A tyrosine on a late helix of the target, BLOC-1-related complex subunit 5 from Linnemannia, stands out in a largely hydrophobic site. The starting design, a 66-residue minibinder, lays two helices across it.

Target: MDQVPGIIRVVDPNEEQEDEALVALRALPKFEPLVVPDAPSHFSLTSVFGAFSATADSRGASTELAFNPSVLIDILVQINAHSKRCGQDIQEFQRSLGTKMRALDDFTAGAVQELTVIHQQAKTNSGELLSVHALSKQAQTTTTLLHGIVDKLNLISDALPAEAGVVGISESAYPHLYQYLQIRRQ

Starting binder: GDDDADDALLAMAAVGLAALQRNIDLLSASSDDDDDENKRLLEAAKKAKKDLEEFEKKVKERKRRR

Predicted structure:
């Protein structure tokens, strides 16, 4: 373990992910050992701040005299807050997408169960004279499931970014699917 | 992300295709003599199956392009 203060990152053991976060914060560029420990979210930004100060000293007479460290720190805090908001927005979008996908998985599992029941019923009926009523009821149940599937496919497709090509199942693009569903609405 | 959504679309399309195939099988197993309604439903179900297969194909192409 070197004596360089910016190398070591300590994570609170009670927070299983803190190891990763503190290690990232302690990965301060070694050319910036002046960072105050009570501002860990500023570590990478502080290295940029230190580089600017060294350059200004080399040039002299720059406008750095207008830069109070607190002003630069405030700017860096705002940049860090913006970065956190972007990460939170991405996480919220991913969570929302995962929720929709889990709901679809639950619907798909229910659909498979319904088809399994219908299949087993058809096997039982195949050894007997199948009545028109029993066949019609099985087909209508399957058609109701098809309606739900088409609705869910469109829901997923609408939630995706507007990429060219595949938008969803529209009646103009897939007229025979909608025609069949309309015929079987009963 | 987007790969997971495409996989969900493909899984749901497969369930829909299975449901359509089940209806086709049921309609084919019933009397096919002179039931004009049954023949019309059978042909409509076959065409609907082709439409859903085309959708599945487009989703596969989109996943492959990514």
């Amino acid at each position: 373990m070197d004596q360089v203060p910016g190398i070591i990152r300590v994570v609170d053991p009670n927070e299983e992910q803190e190891d990763e976060a503190l290690v990232a914060l302690r990965a301060l560029p070694k050319f910036e050992p002046l960072v105050v420990p009570d501002a860990p979210s500023h570590f990478s930004l502080t290295s940029v701040f230190g580089a600017f100060s060294a350059t200004a000293d080399s040039r002299g007479a720059s406008t750095e005299l207008a830069f109070n460290p607190s002003v630069l720190i405030d700017i860096l805090v705002q940049i860090n807050a913006h970065s956190k908001r972007c990460g939170q927005d991405i996480q919220e979008f991913q969570r929302s997408l995962g929720t929709k996908m889990r709901a679809l998985d639950d619907f798909t599992a229910g659909a498979v169960q319904e088809l399994t029941v219908i299949h087993q019923q058809a096997k039982t009926n195949s050894g007997e004279l199948l009545s028109v009523h029993a066949l019609s009821k099985q087909a209508q149940t399957t058609t109701t499931l098809l309606h739900g599937i088409v609705d869910k496919l469109n829901l997923i497709s609408d939630a995706l970014p507007a990429e060219a090509g595949v938008v969803g199942i529209s009646e103009s693009a897939y007229p025979h699917l909608y025609q069949y569903l309309q015929i079987r609405r009963q | 992300g987007d790969d997971d959504a495409d996989d969900a679309l493909l899984a749901m399309a497969a369930v829909g295709l299975a449901a359509l195939q089940r209806n086709i099988d049921l309609l084919s197993a019933s009397s096919d003599d002179d039931d004009d309604e049954n023949k019309r439903l059978l042909e409509a179900a076959k065409k609907a199956k082709k439409d859903l297969e085309e959708f599945e194909k487009k989703v596969k192409e989109r996943k492959r392009r990514r």

All structures and binding changes here are computed, not measured. Each candidate makes substitutions in the best binder so far, the parent sequence, and is compared with it.

## Candidate 1

Q: True or false: A44->G with E54->H changes predicted binding very little.

A: True. On the second helix, G44 gives up most of alanine's contact with target Y180, while H54 rests on target Y174 as glutamate does. Neither original side chain seems essential, and the parent sequence stays.

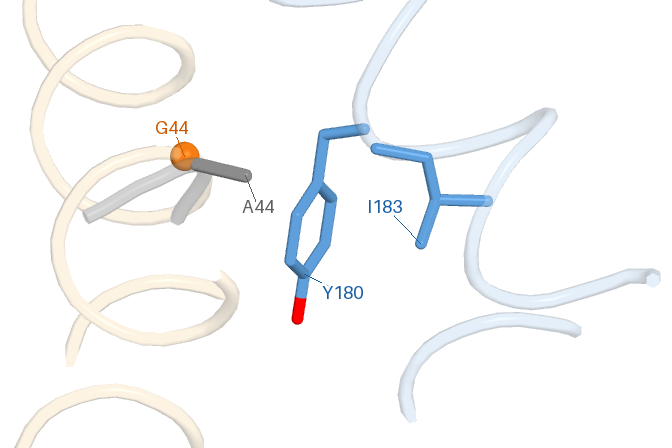
A44->G near target Y180 and I183, with the old side chain gray, the new orange and target residues blue. The close-ups each come from a single predicted structure, whose polar contacts are dashed; only those that persist from model to model count as bonds in the text.

## Candidate 2

Q: How is predicted binding affected by K47->S and R62->H?

A: It isn't, really. S47 still meets target H176. H62 trades a salt bridge with target E163 for a hydrogen bond to the target's A164 backbone, perhaps an even exchange. Neither is kept.

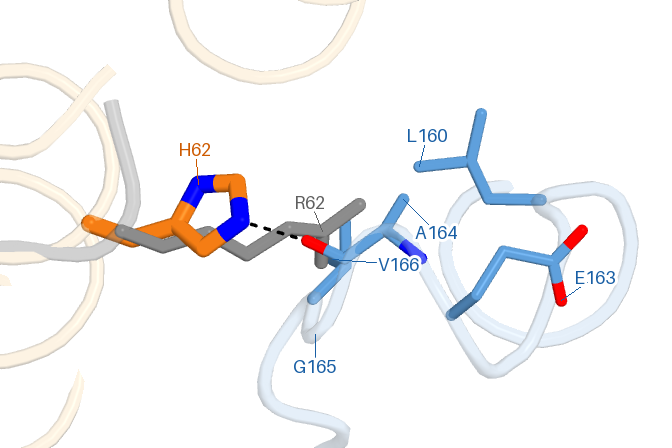
R62->H beside target E163, A164, G165 and V166.

## Candidate 3

Q: With D2->M and L26->I, would the modelled complex be more or less stable?

A: More stable. On the first helix, M2 removes a negative charge near target E163 and lies against target P161. I26 extends leucine's contact with target Q138 to L135 and A139. Less repulsion or fuller packing could explain the gain, and both substitutions enter the parent sequence.

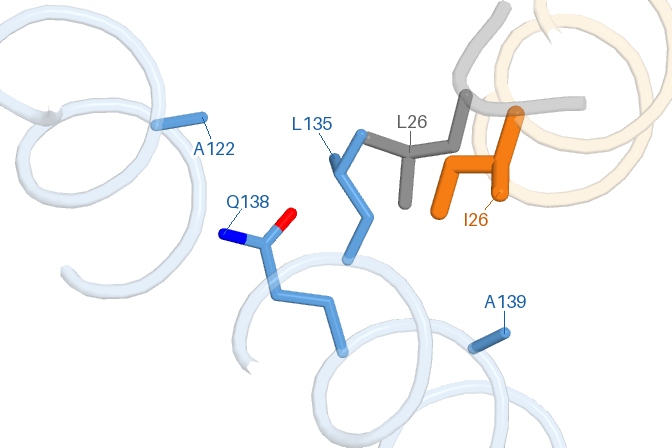
L26->I among target L135, Q138 and A139.

## Candidate 4

Q: Is predicted complex formation favoured or disfavoured by D7->T, A13->K, A19->S and Q21->L?

A: Neither. The binder adopts another pose, with L21 moving from target Q17 to I149, Y174 and L177. T7 only grazes the target, and K13 and S19 lose alanine's faint contacts. The rearrangement obscures individual effects, and nothing carries forward.

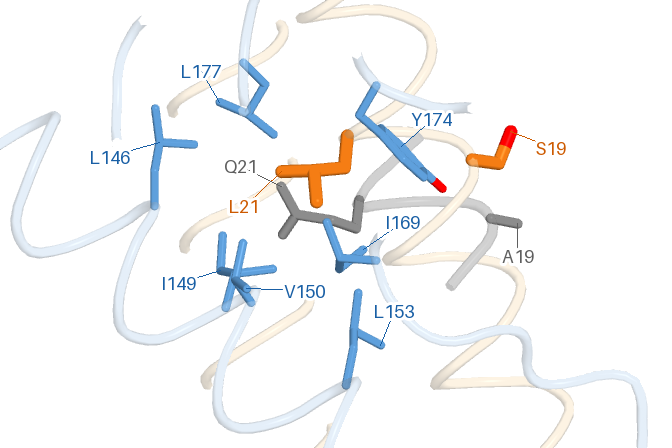
Q21->L and A19->S near target I149, Y174 and L177, with the old binder overlaid on the new pose.

## Candidate 5

Q: Can you tell me whether A11->S with M12->F improves or worsens predicted binding?

A: Neither; it looks neutral. S11 has no lasting contact. F12 keeps methionine's place among target L104, F107, T108, I149 and L153 and also reaches K152 and I156. This hydrophobic pocket apparently accepts a ring, but the parent sequence stands.

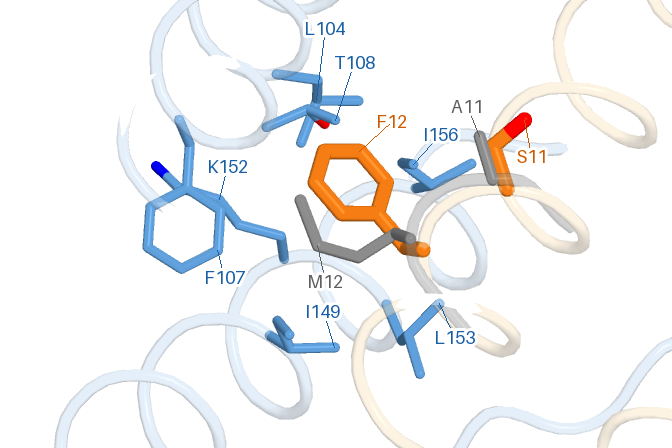
M12->F and A11->S by target L104, F107, I149 and L153.

## Candidate 6

Q: True or false: A5->L, A48->S, L52->R and F55->L leave predicted binding little changed.

A: False; it deteriorates sharply, with no reliable pose. In the parent sequence, A5 meets target L160, A48 meets L177 and Y180, and L52 and F55 lie near L153 and I169. Adding polarity and removing a ring may both hurt on this oily surface.

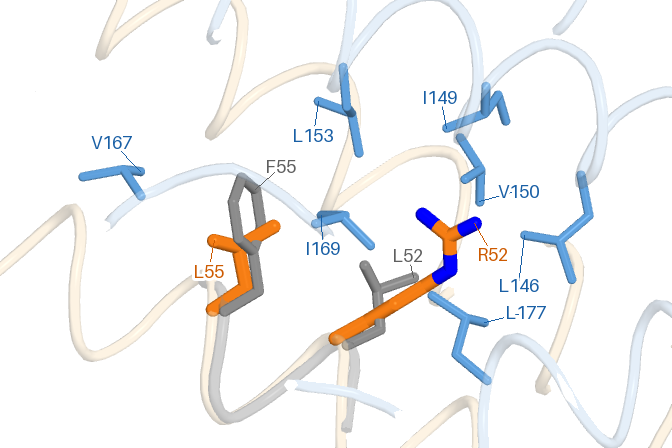
F55->L and L52->R near target L153 and I169, overlaid on the parent's pose.

## Candidate 7

Q: How is predicted binding affected by M12->D and L20->I?

A: Very negatively; the binder cannot be placed with confidence. Aspartate would bury a charge in M12's hydrophobic pocket, the likelier cause, though isoleucine's branching could also disturb L20's fit against target L146 and Y180.

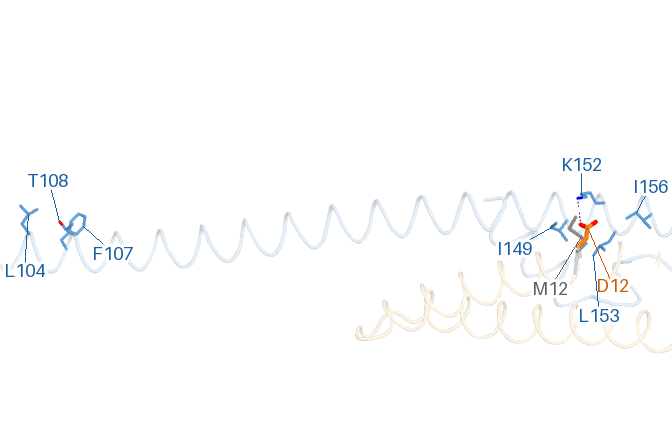
M12->D among target L104, F107, I149 and L153.

## Candidate 8

Q: Would Q21->E, I26->V, A44->L and D51->Y make the modelled complex more or less stable?

A: Much less stable, with no dependable pose. D51 hydrogen-bonds to the target backbone at H176 and L177, which tyrosine is unlikely to reproduce. Valine also shortens I26, leucine may crowd target Y180, and E21 adds charge, so the cause is uncertain.

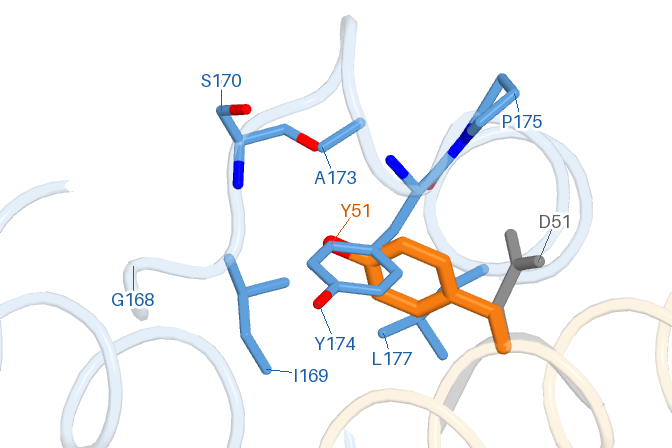
D51->Y near target Y174, P175 and L177, overlaid on the parent's pose.

## Candidate 9

Q: Do D4->E, I26->T, A45->V and L52->Y favour or disfavour predicted complex formation?

A: They strongly disfavour it, and no convincing pose emerges. Threonine brings a hydroxyl to I26's contact with target L135 and A139. The others add bulk, including at position 45 against target Y180. Any of them could contribute.

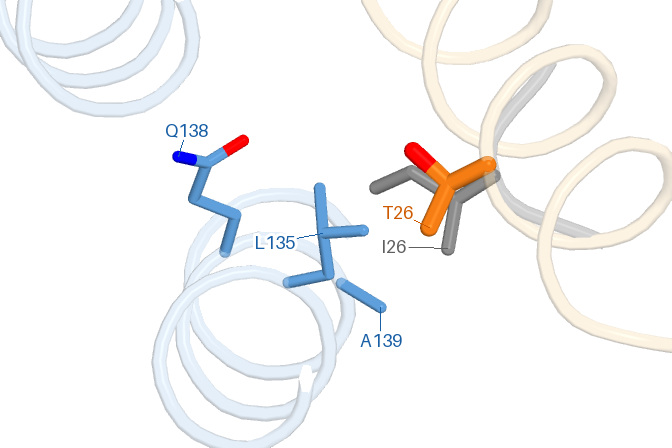
I26->T by target L135, Q138 and A139, overlaid on the parent's pose.

## Candidate 10

Q: Can you tell me whether N23->E, L27->F, S30->L and R62->A improve or worsen predicted binding?

A: They improve it greatly. E23 keeps asparagine's hydrogen bonds to target T143 and Y180 and adds one to the T143 backbone. F27 settles against target A139 and R184, where leucine hardly reaches. L30 meets target V132 and L135, where serine has no stable contact. A62 only brushes the target's A164 loop.

Better coverage by the end of the first helix plausibly explains the gain, though no substitution is isolated. All four join the parent sequence.

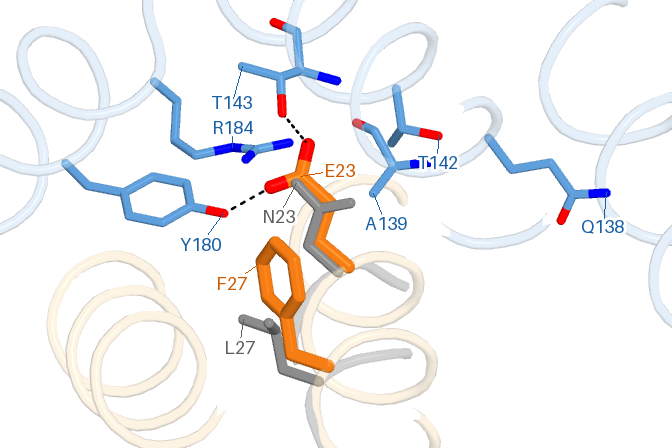
N23->E and L27->F by target A139, T143, Y180 and R184.

## Candidate 11

Q: True or false: F27->L with A48->E barely alters predicted binding.

A: False; it falls steeply, leaving no trustworthy pose. Leucine removes the ring against target A139 and R184, but earlier parents dock with L27. That casts more suspicion on glutamate, large and charged where A48 nestles against target L177 and Y180.

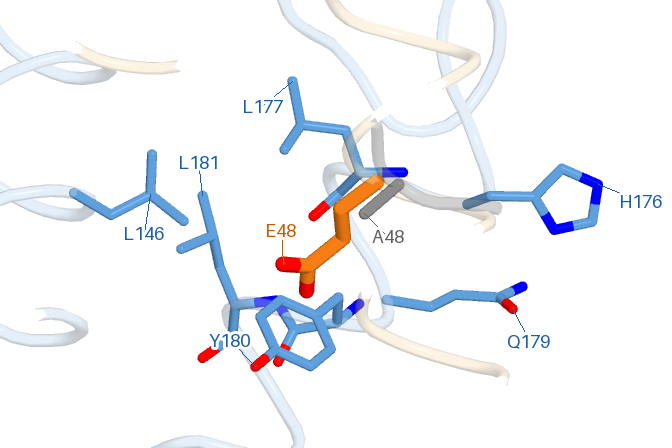
A48->E by target L177 and Y180, overlaid on the parent's pose.

## Candidate 12

Q: How is predicted binding affected by M12->L and F55->R?

A: Very negatively. L12 loses methionine's reach to target F107 and T108. R55 hydrogen-bonds to target S157 and the V167 backbone but gives up phenylalanine's contact with L153 and V166. The new bonds apparently cannot repay the lost packing.

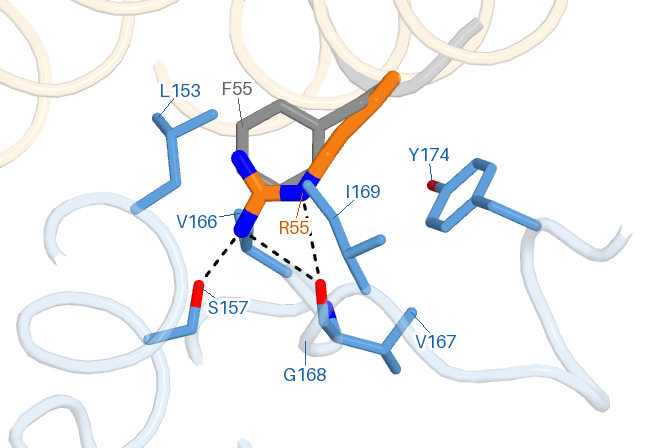
F55->R among target L153, S157, V166 and V167.

## Candidate 13

Q: With A5->R and M12->K, would the modelled complex be more or less stable?

A: Far less stable, and its pose is unresolved. Lysine is long like methionine but brings charge into the pocket, near target K152. Arginine adds more where A5 skims target M101, I156 and L160. Both probably suit these hydrophobic surroundings poorly.

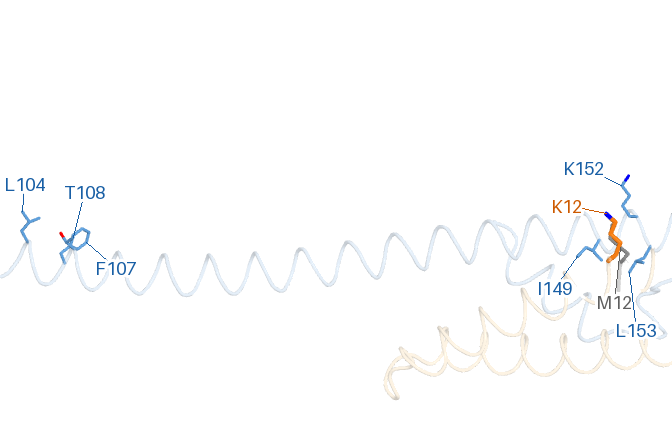
M12->K among target L104, F107, I149 and K152.

## Candidate 14

Q: Is predicted complex formation favoured or disfavoured by L9->M and D51->M?

A: Heavily disfavoured, and the pose shifts. M9 keeps leucine's contacts with target L153 and I156 and adds V166. M51 still touches target Y174 and H176 but loses aspartate's backbone hydrogen bonds, suggesting that those help hold the binder in place.

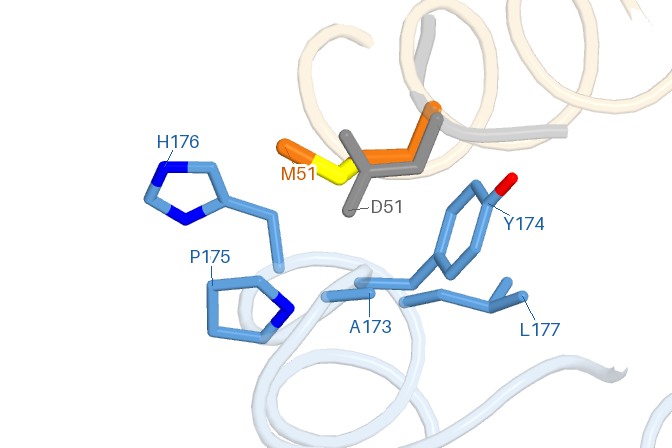
D51->M beside target Y174, H176 and L177.

## Candidate 15

Q: Can you tell me whether G16->M with L30->F improves or worsens predicted binding?

A: It worsens it considerably. F30 meets target V132 and L135 as leucine does. M16 presses on target L146, I149 and V150, where glycine scarcely touches. Binder L20, E23 and I26 each lose a contact, so the added bulk may prop the helix away.

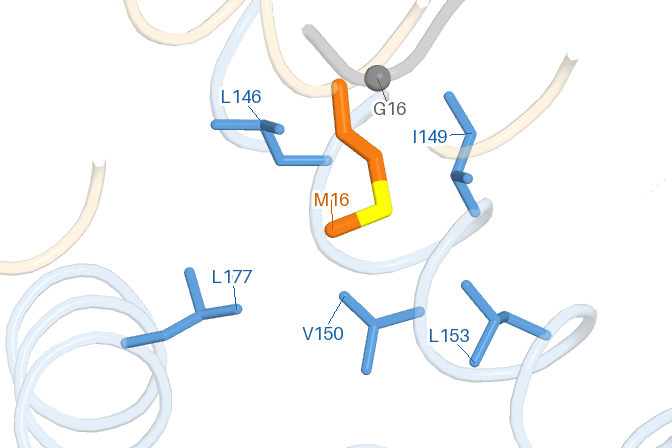
G16->M against target L146, I149 and V150.

## Candidate 16

Q: True or false: E23->L with D51->I has little effect on predicted binding.

A: False; it drops severely, with no credible pose. Neither side chain can hydrogen-bond, as E23 does with target T143 and Y180, and D51 with the target backbone. Each helix probably loses a polar anchor.

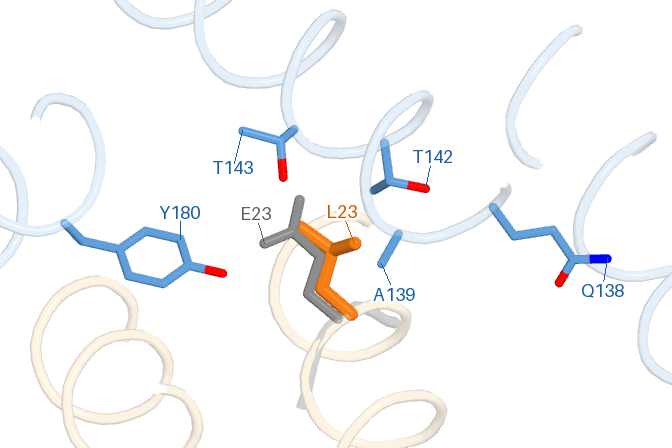
E23->L by target T143 and Y180, overlaid on the parent's pose.

## Candidate 17

Q: How is predicted binding affected by E23->A, L30->P, F55->L and A62->G?

A: Very negatively, and the binder's placement is uncertain. A23 cannot make glutamate's hydrogen bonds, proline may distort the helix near target V132, and L55 lacks the ring against target I169 and Y174. G62 has little contact to lose. Their effects cannot be separated.

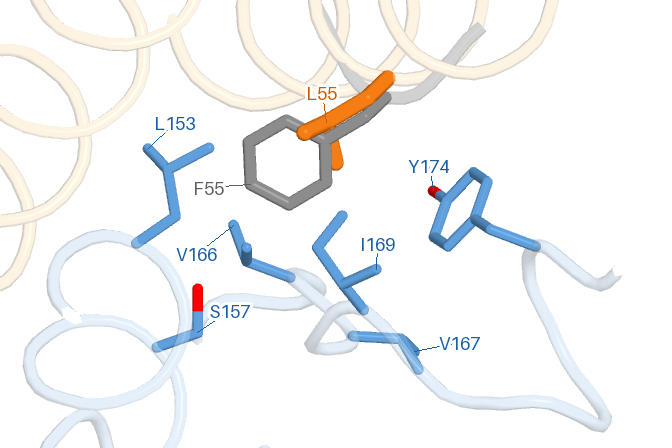
F55->L near target L153, I169 and Y174, overlaid on the parent's pose.

## Candidate 18

Q: Would E23->H and D51->E make the modelled complex more or less stable?

A: About equally stable. H23 keeps the hydrogen bonds to target T143 and Y180, with its backbone partner now target A139. E51 preserves those to the target's H176 and L177 backbone. Hydrogen bonding seems to matter more than the exact residue, and the parent sequence stays.

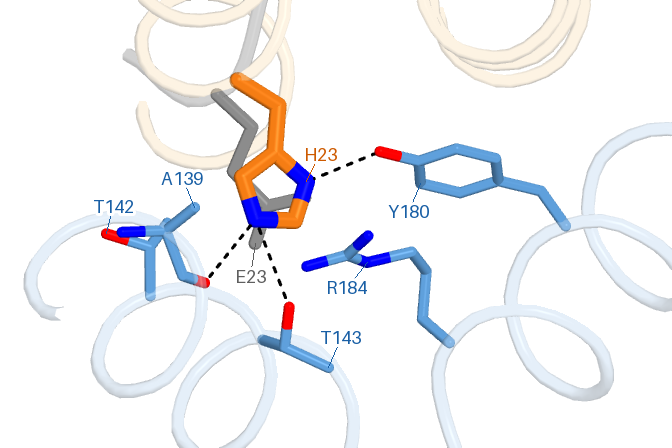
E23->H among target A139, T143 and Y180.

## What the target wants

The best design overall is candidate 10, predicted to bind far better than the start. It carries D2->M, N23->E, L26->I, L27->F, S30->L and R62->A.

Final binder: GMDDADDALLAMAAVGLAALQREIDIFSALSDDDDDENKRLLEAAKKAKKDLEEFEKKVKEAKRRR

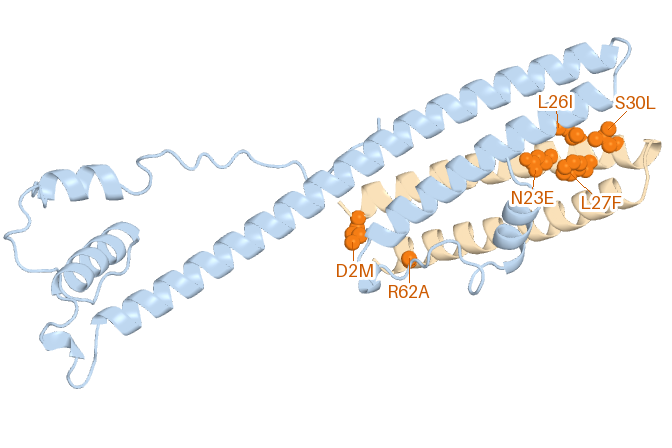
The final complex, target pale blue and binder pale orange, with side chains that differ from the start as orange spheres.

Although substitutions always come in groups, the predictions favour two polar anchors. Binder position 23 suits a hydrogen-bonding partner for target T143 and Y180, such as glutamate or histidine. Position 51 suits aspartate or glutamate against the target's H176 and L177 backbone.

Around these, they favour hydrophobic packing: methionine or phenylalanine at binder position 12 in the target's L104, F107 and I149 pocket, phenylalanine at 55 against target L153 and I169, and binder I26, F27 and L30 along the target's V132 to A139 stretch. Small residues appear to suit binder positions 16 and 48.

The predictions argue against charge at binder positions 12, 48 and 55, bulk at 16, and nonpolar replacements for either anchor.